Designing a nanobody against a catechol 2,3-dioxygenase-like enzyme

The target is a catechol 2,3-dioxygenase-like lactoylglutathione lyase family enzyme from Actinomycetota.

Target sequence: MNVTHVGLPVRDAERSVAFYASHFGFDPATATTHDDGTVIVRNRDAFDLALHPDAGVAAPLHPFLHVGFRLTDADAVRAVLADLRAAGAEIVEEWDEPGYVALKCADPDGHRVEVYWEP

Starting nanobody, numbered sequentially along the chain: EVQLVESGGGLVQAGGSLRLSCAASGFTFSRSAMYWYRQAPGKQRVVVASITAMIGTAYSNSVKGRFTISRDNAKNTVYLQMNSLKPEDTAVYYCARIKKQGVSHSLHWGQGTQVTVSS

Co-folded model of the target and the binder:
């Protein structure tokens, strides 16, 4: 069996769709709104991001909780980092080391997202 | 070699204040998130505060409003200002940095500094 989706509580689903579409390859044309207000958006690999509106959502504190995207080369990660910086996204931390290039950012609700490369 | 050295612990009366420091070396401090953990007697280490590379902060509910994390990138130092201390805050306090990303993580830990709050 395959992992096919992740659910995230968010303060504003439209804002979250815009963020993930702009930076992480989710197609806003695929967005559907469900009876409970959940918005589901899909990427090129048919992976679903389920965004559940909750005005009371608080950013996770624990440093381990995140979602990761692996890229095929180090320069691709550096380019995503540059785009996130230019868009004013919060950069949580970065690594640029032999054999490992990565960033971790916060989405609009404080959910941590990692983009990385390793050989 | 990564080194993290905590200082500033001690014995303090309930309602008092302490300021902890953590001197860091061996990594790019300004691009790293930093964390304070604490370990009460007989308990597991738990994260109480975090600060991102872009100065975003988060706190556990037990310390929010009483503790303030800050950093000085020129001195490679992270701080924890602890106000309105309670006996429940008695613990060894550790600063930490995430070493790895992805599926698993390791932490670089300091040696810890003891905080004891008497009633």
């Amino acid at each position: 069996m395959n992992v096919t989706h992740v659910g995230l509580p968010v303060r504003d689903a439209e804002r979250s769709v815009a963020f993930y579409a702009s930076h992480f390859g989710f197609d806003p044309a695929t967005a559907t709104t469900h009876d409970d207000g959940t918005v589901i958006v899909r990427n090129r690999d048919a992976f679903d991001l389920a965004l559940h509106p909750d005005a009371g959502v608080a950013a996770p504190l624990h440093p381990f909780l995140h979602v990761g995207f692996r890229l095929t080369d180090a320069d691709a990660v550096r380019a995503v980092l540059a785009d996130l910086r230019a868009a004013g996204a919060e950069i949580v931390e970065e690594w640029d080391e032999p054999g490992y290039v990565a960033l971790k950012c916060a989405d609009p609700d404080g959910h941590r997202v990692e983009v990385y490369w390793e050989p | 070699e990564v080194q993290l050295v905590e200082s500033g612990g001690g014995l303090v009366q309930a309602g008092g204040s302490l300021r902890l420091s953590c001197a860091a070396s061996g990594f790019t401090f300004s691009r790293s998130a930093m964390y304070w953990y604490r370990q009460a007697p007989g308990k597991q280490r738990v994260v109480v505060a975090s600060i991102t590379a872009m100065i975003g902060t988060a706190y556990s509910n037990s310390v929010k409003g009483r503790f303030t994390i800050s950093r000085d990138n020129a001195k490679n130092t992270v701080y924890l200002q602890m106000n309105s201390l309670k006996p429940e805050d008695t613990a060894v306090y550790y600063c930490a940095r995430i070493k790895k990303q992805g599926v698993s993580h390791s932490l670089h830990w300091g040696q810890g500094t003891q905080v004891t709050v008497s009633s």

All structures and binding outcomes here come from computation, and none has been measured.

1. Q: Which direction does predicted binding move with the binder edits A33R and T52Q?

A: Sharply downward, so the start remains the running best. A33 in CDR1 rests against target V92 and E93, while T52 in CDR2 touches target V92 and hydrogen-bonds to target E90. The candidate has no reliable pose. Long side chains probably crowd this close fit, though neither edit can be blamed alone.

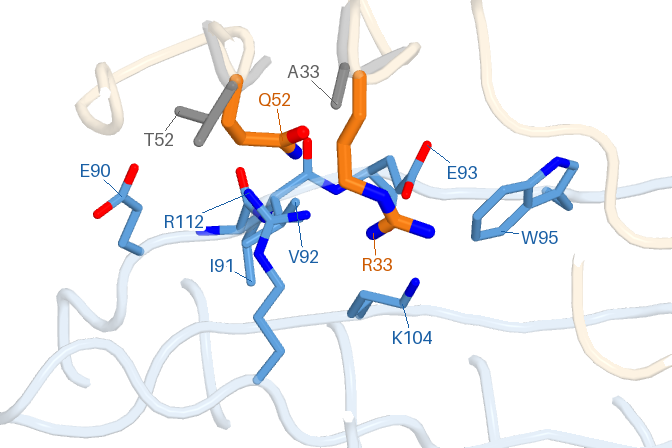
A33R and T52Q are overlaid on the earlier pose, with old side chains gray, new ones orange and target residues, including E90, V92 and E93, blue. Here and below, any dashes link polar atoms that lie close in one sampled model; the text goes by what most predictions agree on, which may be fewer bonds.

2. Q: Good or bad for binding: T52W with Y59I?

A: Very bad, by prediction, and both are discarded. Tryptophan replaces the small hydroxyl-bearing side chain beside target E90 and V92 with a bulky ring system. Y59, also in CDR2, only grazes target L61. That makes position 52 the likelier problem, but there is no trustworthy pose to check.

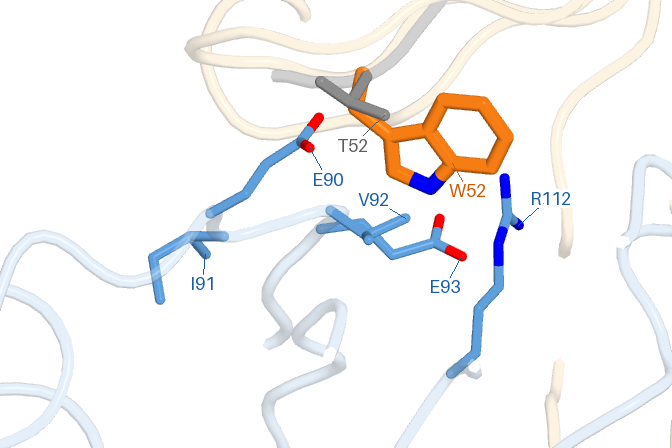
T52W is overlaid on the earlier pose beside target E90 and V92.

3. Q: Would dropping G102R from the panel mean missing a better binder?

A: Yes; it is predicted to bind better and becomes the running best. G102 in CDR3 merely brushes target Y100. Arginine lies against target Y116, hydrogen-bonds to it and forms a salt bridge with target E118. Binder K100 also pairs with E118, and binder Q101 meets target H66, although binder Y35 loses its hydrogen bond to target R112. Bringing positive charge to this aromatic, acidic patch probably accounts for the gain.

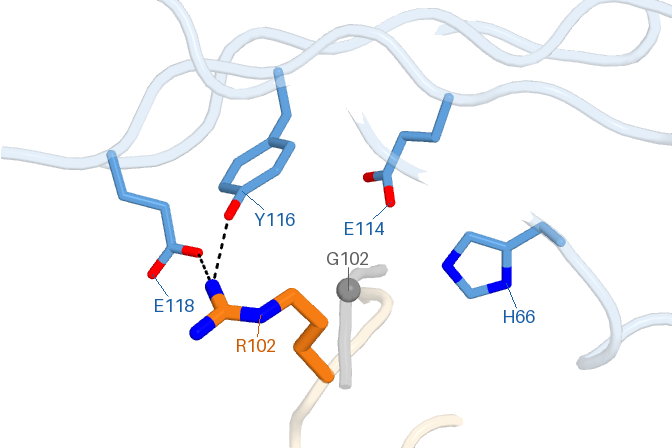
G102R is shown with target H66, E114, Y116 and E118.

4. Q: How does Y35V with Q101H compare with the running best?

A: It is predicted to underperform by a wide margin and is set aside. Y35 in CDR1 sits against target P63 and currently hydrogen-bonds to target E93, while Q101 in CDR3 touches target H66 and E114. Valine lacks tyrosine's reach and hydroxyl, and histidine is less flexible than glutamine. Either could matter, and the candidate cannot be placed with confidence.

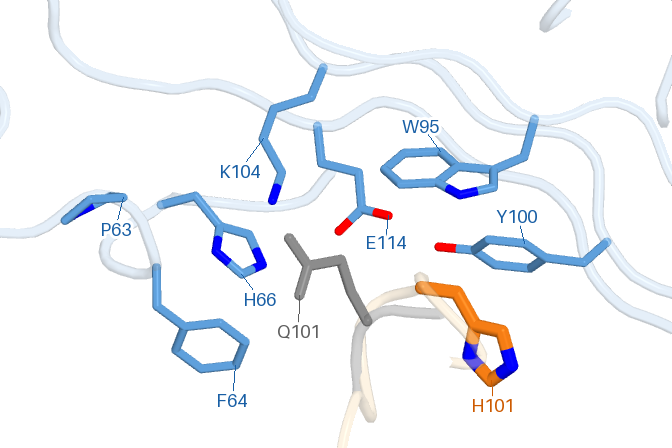
Q101H appears among target F64, H66 and E114.

5. Q: What is the call on M54T: keep, cut, or indifferent?

A: Indifferent; modelled binding is flat, so methionine stays. M54 in CDR2 leans on target E90 and I91. Threonine keeps the I91 contact and adds hydrogen bonding to that residue's backbone, as does binder A53. Meanwhile, binder Y37 leaves target P63, binder Q101 leaves target E114, and binder K100 loses its salt bridge. The gains and losses may cancel.

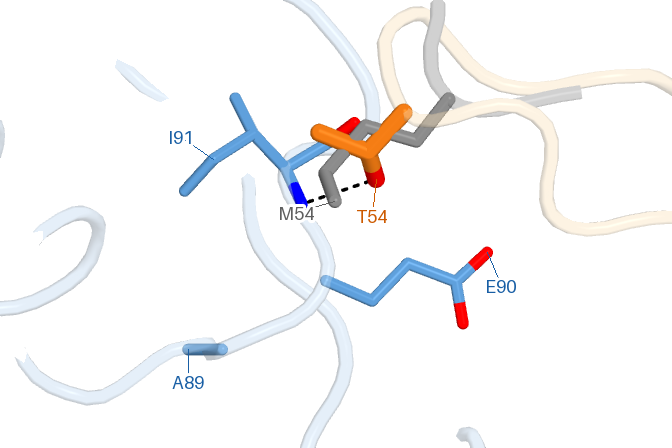
M54T is shown beside target A89, E90 and I91.

6. Q: Which way does binding move with S32T and S106K?

A: Downward in the prediction, so neither is kept. At CDR1 position 32, serine and threonine alike only skim target V92 and E93. In CDR3, lysine gives up serine's faint contact with target F64. Binder Q101 shifts from target E114 to F64, and binder Y37 loses target P63. These mixed changes do not clearly explain the decline.

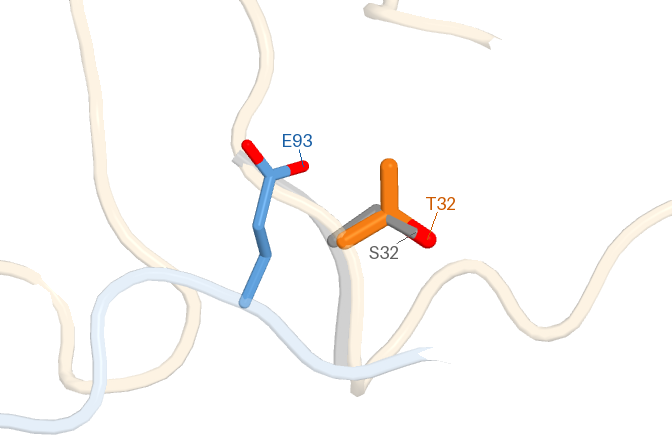
S32T is shown near target E93.

7. Q: Is K100R good or bad for binding?

A: Neither; predicted binding is about the same, and lysine stays. Binder K100 in CDR3 touches target Y100 and forms a salt bridge with target E118. Arginine retains only the tyrosine contact. That salt bridge therefore seems dispensable here, perhaps because binder R102 already pairs with the same glutamate.

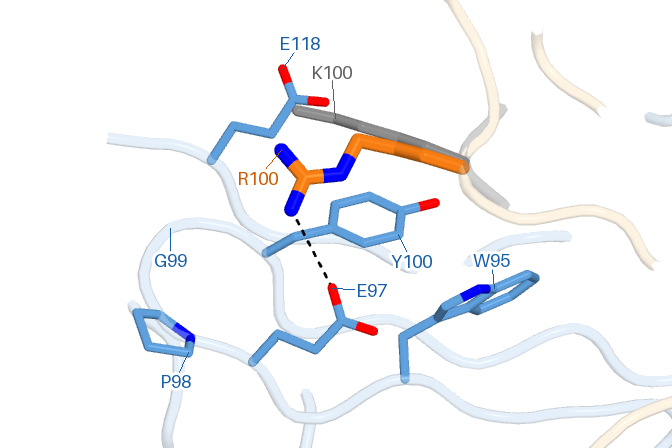
K100R appears with target W95, Y100 and E118.

8. Q: Does T52I with R102Y make the binder stick better to the target?

A: No, computed binding is far worse, and the running best stands. Isoleucine is branched like threonine but has no hydroxyl for target E90. Tyrosine might still lie against target Y116, but cannot reproduce arginine's salt bridge with target E118. Both losses are plausible causes, though no dependable pose emerges.

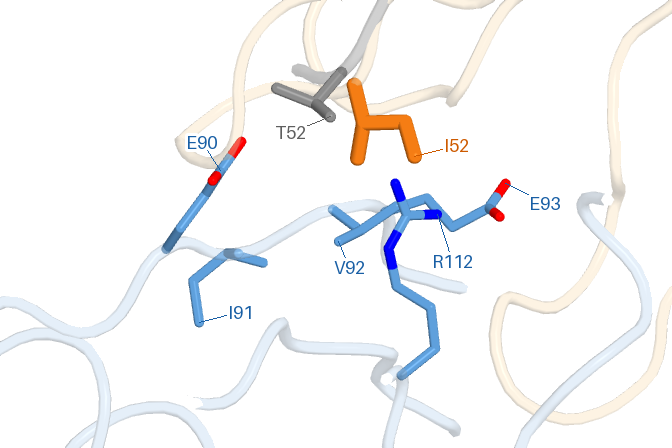
T52I is overlaid on the earlier pose near target E90 and V92.

9. Q: Would leaving out S50D with K99F mean passing over a better binder?

A: No, drop the pair; predicted binding declines steeply. S50 in CDR2 lightly touches target L61, and K99 in CDR3 hydrogen-bonds through its backbone to target W95. Aspartate may put a charge against a greasy surface, while phenylalanine may reshape the loop. Without a credible pose, both ideas remain guesses.

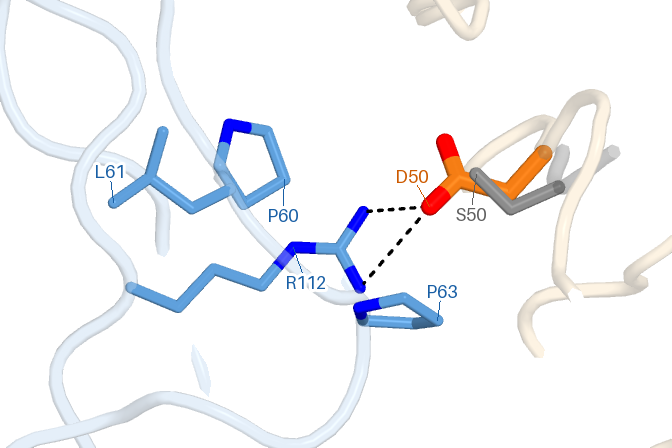
S50D is shown with target L61, P63 and R112.

10. Q: How does the candidate with A33F and T52R fare against the running best?

A: It is expected to underperform badly and is not carried forward. Arginine might seem a natural partner for target E90, but a complementary charge helps only if there is room. Both edits put large side chains where small ones nestle against target V92. The pose becomes uncertain, and crowding is again a reasonable inference.

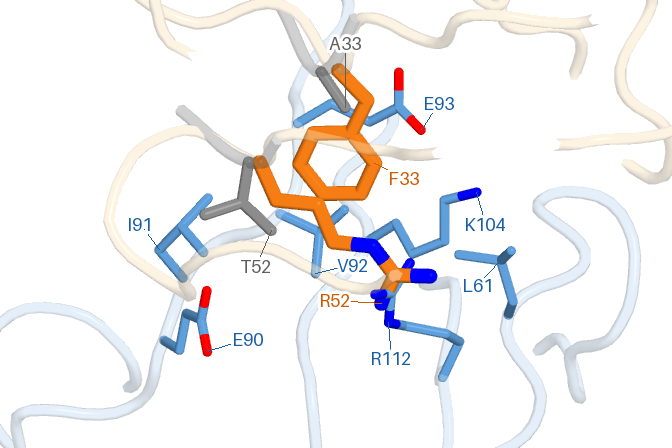
A33F and T52R are overlaid on the earlier pose around target E90, V92 and E93.

11. Q: Keep, cut, or indifferent: T52L?

A: Cut; modelled binding worsens greatly, with no convincing pose. This candidate isolates position 52, showing that one edit here is enough. Leucine, like every other replacement tried, is larger than threonine and lacks its hydroxyl. The site probably needs a compact fit against target V92, a well-placed hydrogen bond to target E90, or both.

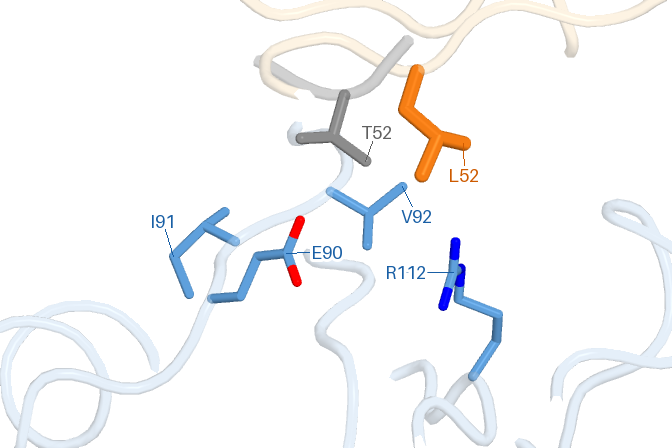
T52L appears beside target E90, I91 and V92.

12. Q: In which direction do I55S and V103R move binding?

A: Upward, by prediction, giving a new running best. Neither I55 in CDR2 nor V103 in CDR3 has a lasting target contact. Serine now brushes target E90, while arginine sits near target R70, a like charge that would ordinarily repel it.

Elsewhere, binder Y35 regains its hydrogen bond to target R112, and binder K100 meets target W95 and switches its salt bridge from target E118 to E114. Binder Y37 and Q101 lose target P63 and H66, respectively. The benefit may be indirect, and neither edit can claim it alone.

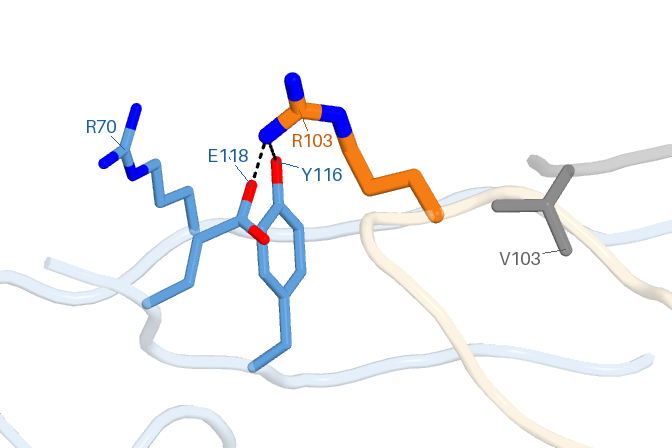
V103R is shown near target R70, Y116 and E118, with the old binder overlaid on the new pose.

13. Q: Good or bad for binding: R31T?

A: Bad, according to the prediction, so the edit is dropped. R31 in CDR1 lies against target E94, with both a backbone hydrogen bond and a salt bridge. Threonine preserves the packing and the backbone bond but is uncharged. Positive charge near this acidic strand residue therefore appears useful.

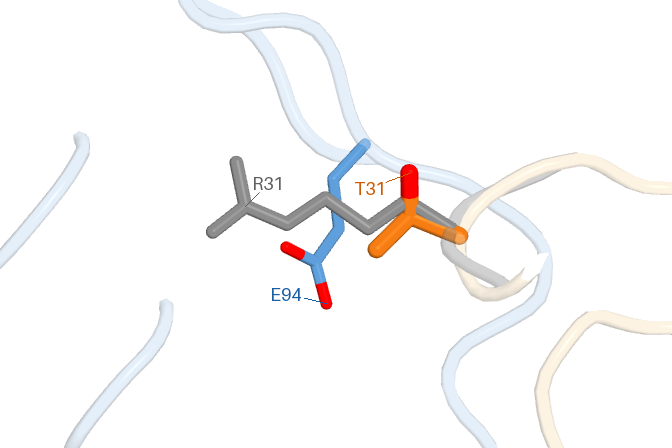
R31T is shown beside target E94.

14. Q: Do R31K and R102G together help the binder hold the target?

A: Yes, predicted binding improves, and this becomes the running best. Lysine keeps the positive charge, packing and backbone bond at target E94, though not the salt bridge. Binder R102 by now only grazes target E118, and the glycine replacing it makes a backbone hydrogen bond to target Y100.

Binder R103 now reaches target E118, binder I98 meets target F64, and the backbone of binder A33 bonds to target E93. Perhaps R103 makes its neighbouring arginine redundant, though the two edits are not separated. An edit's value can depend on its surroundings.

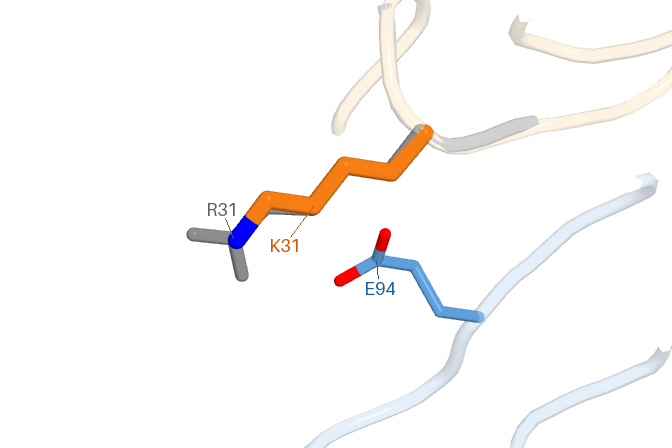
R31K is shown beside target E94.

15. Q: If S55Y with Y59L is dropped from the panel, is a better binder lost?

A: No; computed binding declines, so the pair goes. Before and after, these CDR2 positions make only glancing contacts, 55 with target E90 and 59 with target L61. The contacts do not explain the result.

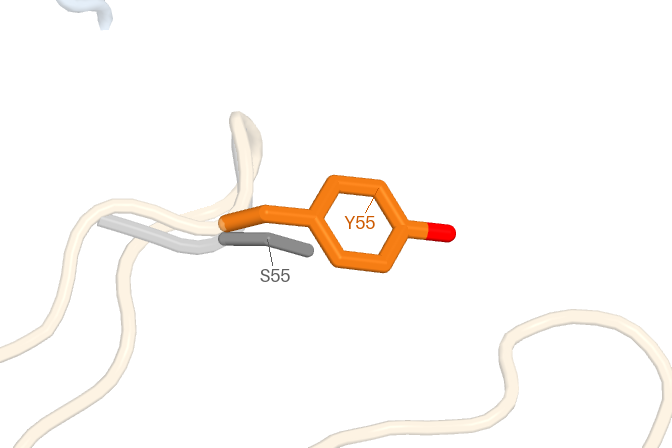
S55Y is shown with no target residue close enough to draw.

16. Q: How does M54T with H105G measure up to the running best?

A: It is predicted to outperform it, and both edits are kept. Threonine again gives up methionine's contact with target E90 and hydrogen-bonds to the backbone of target I91. Binder A53 and A33 add backbone bonds to target I91 and V92, respectively.

In CDR3, H105 touches target F64 and H66 and hydrogen-bonds to target K104, whereas glycine scarcely reaches F64. Binder I98 also loses target W95, and binder K100 nears the like charge of target K104. Glycine may let the backbone pairing settle more comfortably. M54T alone is neutral in candidate 5, but that background differs, so the credit stays with the pair.

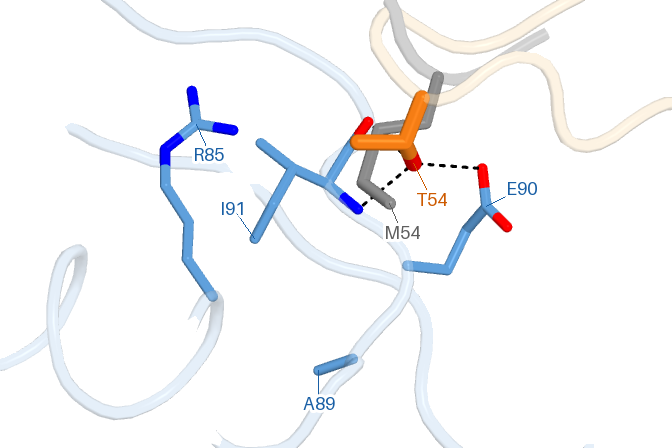
M54T appears with target A89, E90 and I91.

Candidate 16 is the overall best. It carries R31K, M54T, I55S, V103R and H105G, has a confidently modelled interface, and is predicted to bind far better than the start.

Final sequence: EVQLVESGGGLVQAGGSLRLSCAASGFTFSKSAMYWYRQAPGKQRVVVASITATSGTAYSNSVKGRFTISRDNAKNTVYLQMNSLKPEDTAVYYCARIKKQGRSGSLHWGQGTQVTVSS

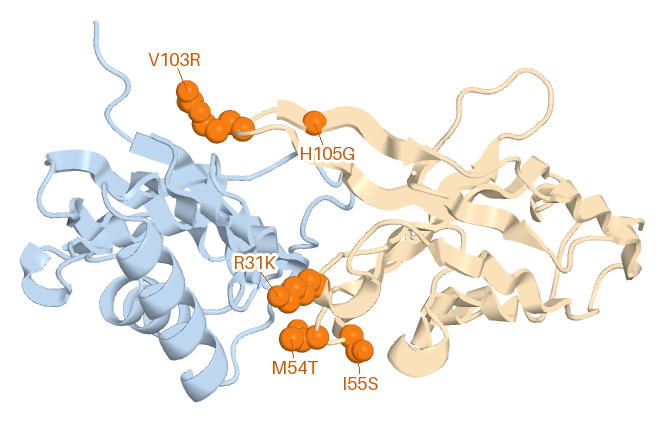
The whole final complex is shown with the target pale blue, the binder pale orange and side chains that differ from the start as orange spheres.

The predictions favor a binder whose backbone pairs closely with target E90 through E94. On the binder, that means threonine at 52, a small residue such as alanine at 33, a positive side chain at 31, and backbone hydrogen bonds from A53 and T54. Nearby, binder V47, Y35, I98 and L107 offer nonpolar surfaces to the target loop bearing L61, P63 and F64, although none is tested alone.

In CDR3, the predictions favor long, positive side chains reaching target E114, Y116 and E118, supplied here by K100 and R103, with glycine accepted at 102 and 105. They most clearly disfavor enlarging position 52 or removing the charge at 31. With less certainty, because those edits come in pairs, they also disfavor bulk at 33, loss of the tyrosine at 35, aspartate at 50 and phenylalanine at 99.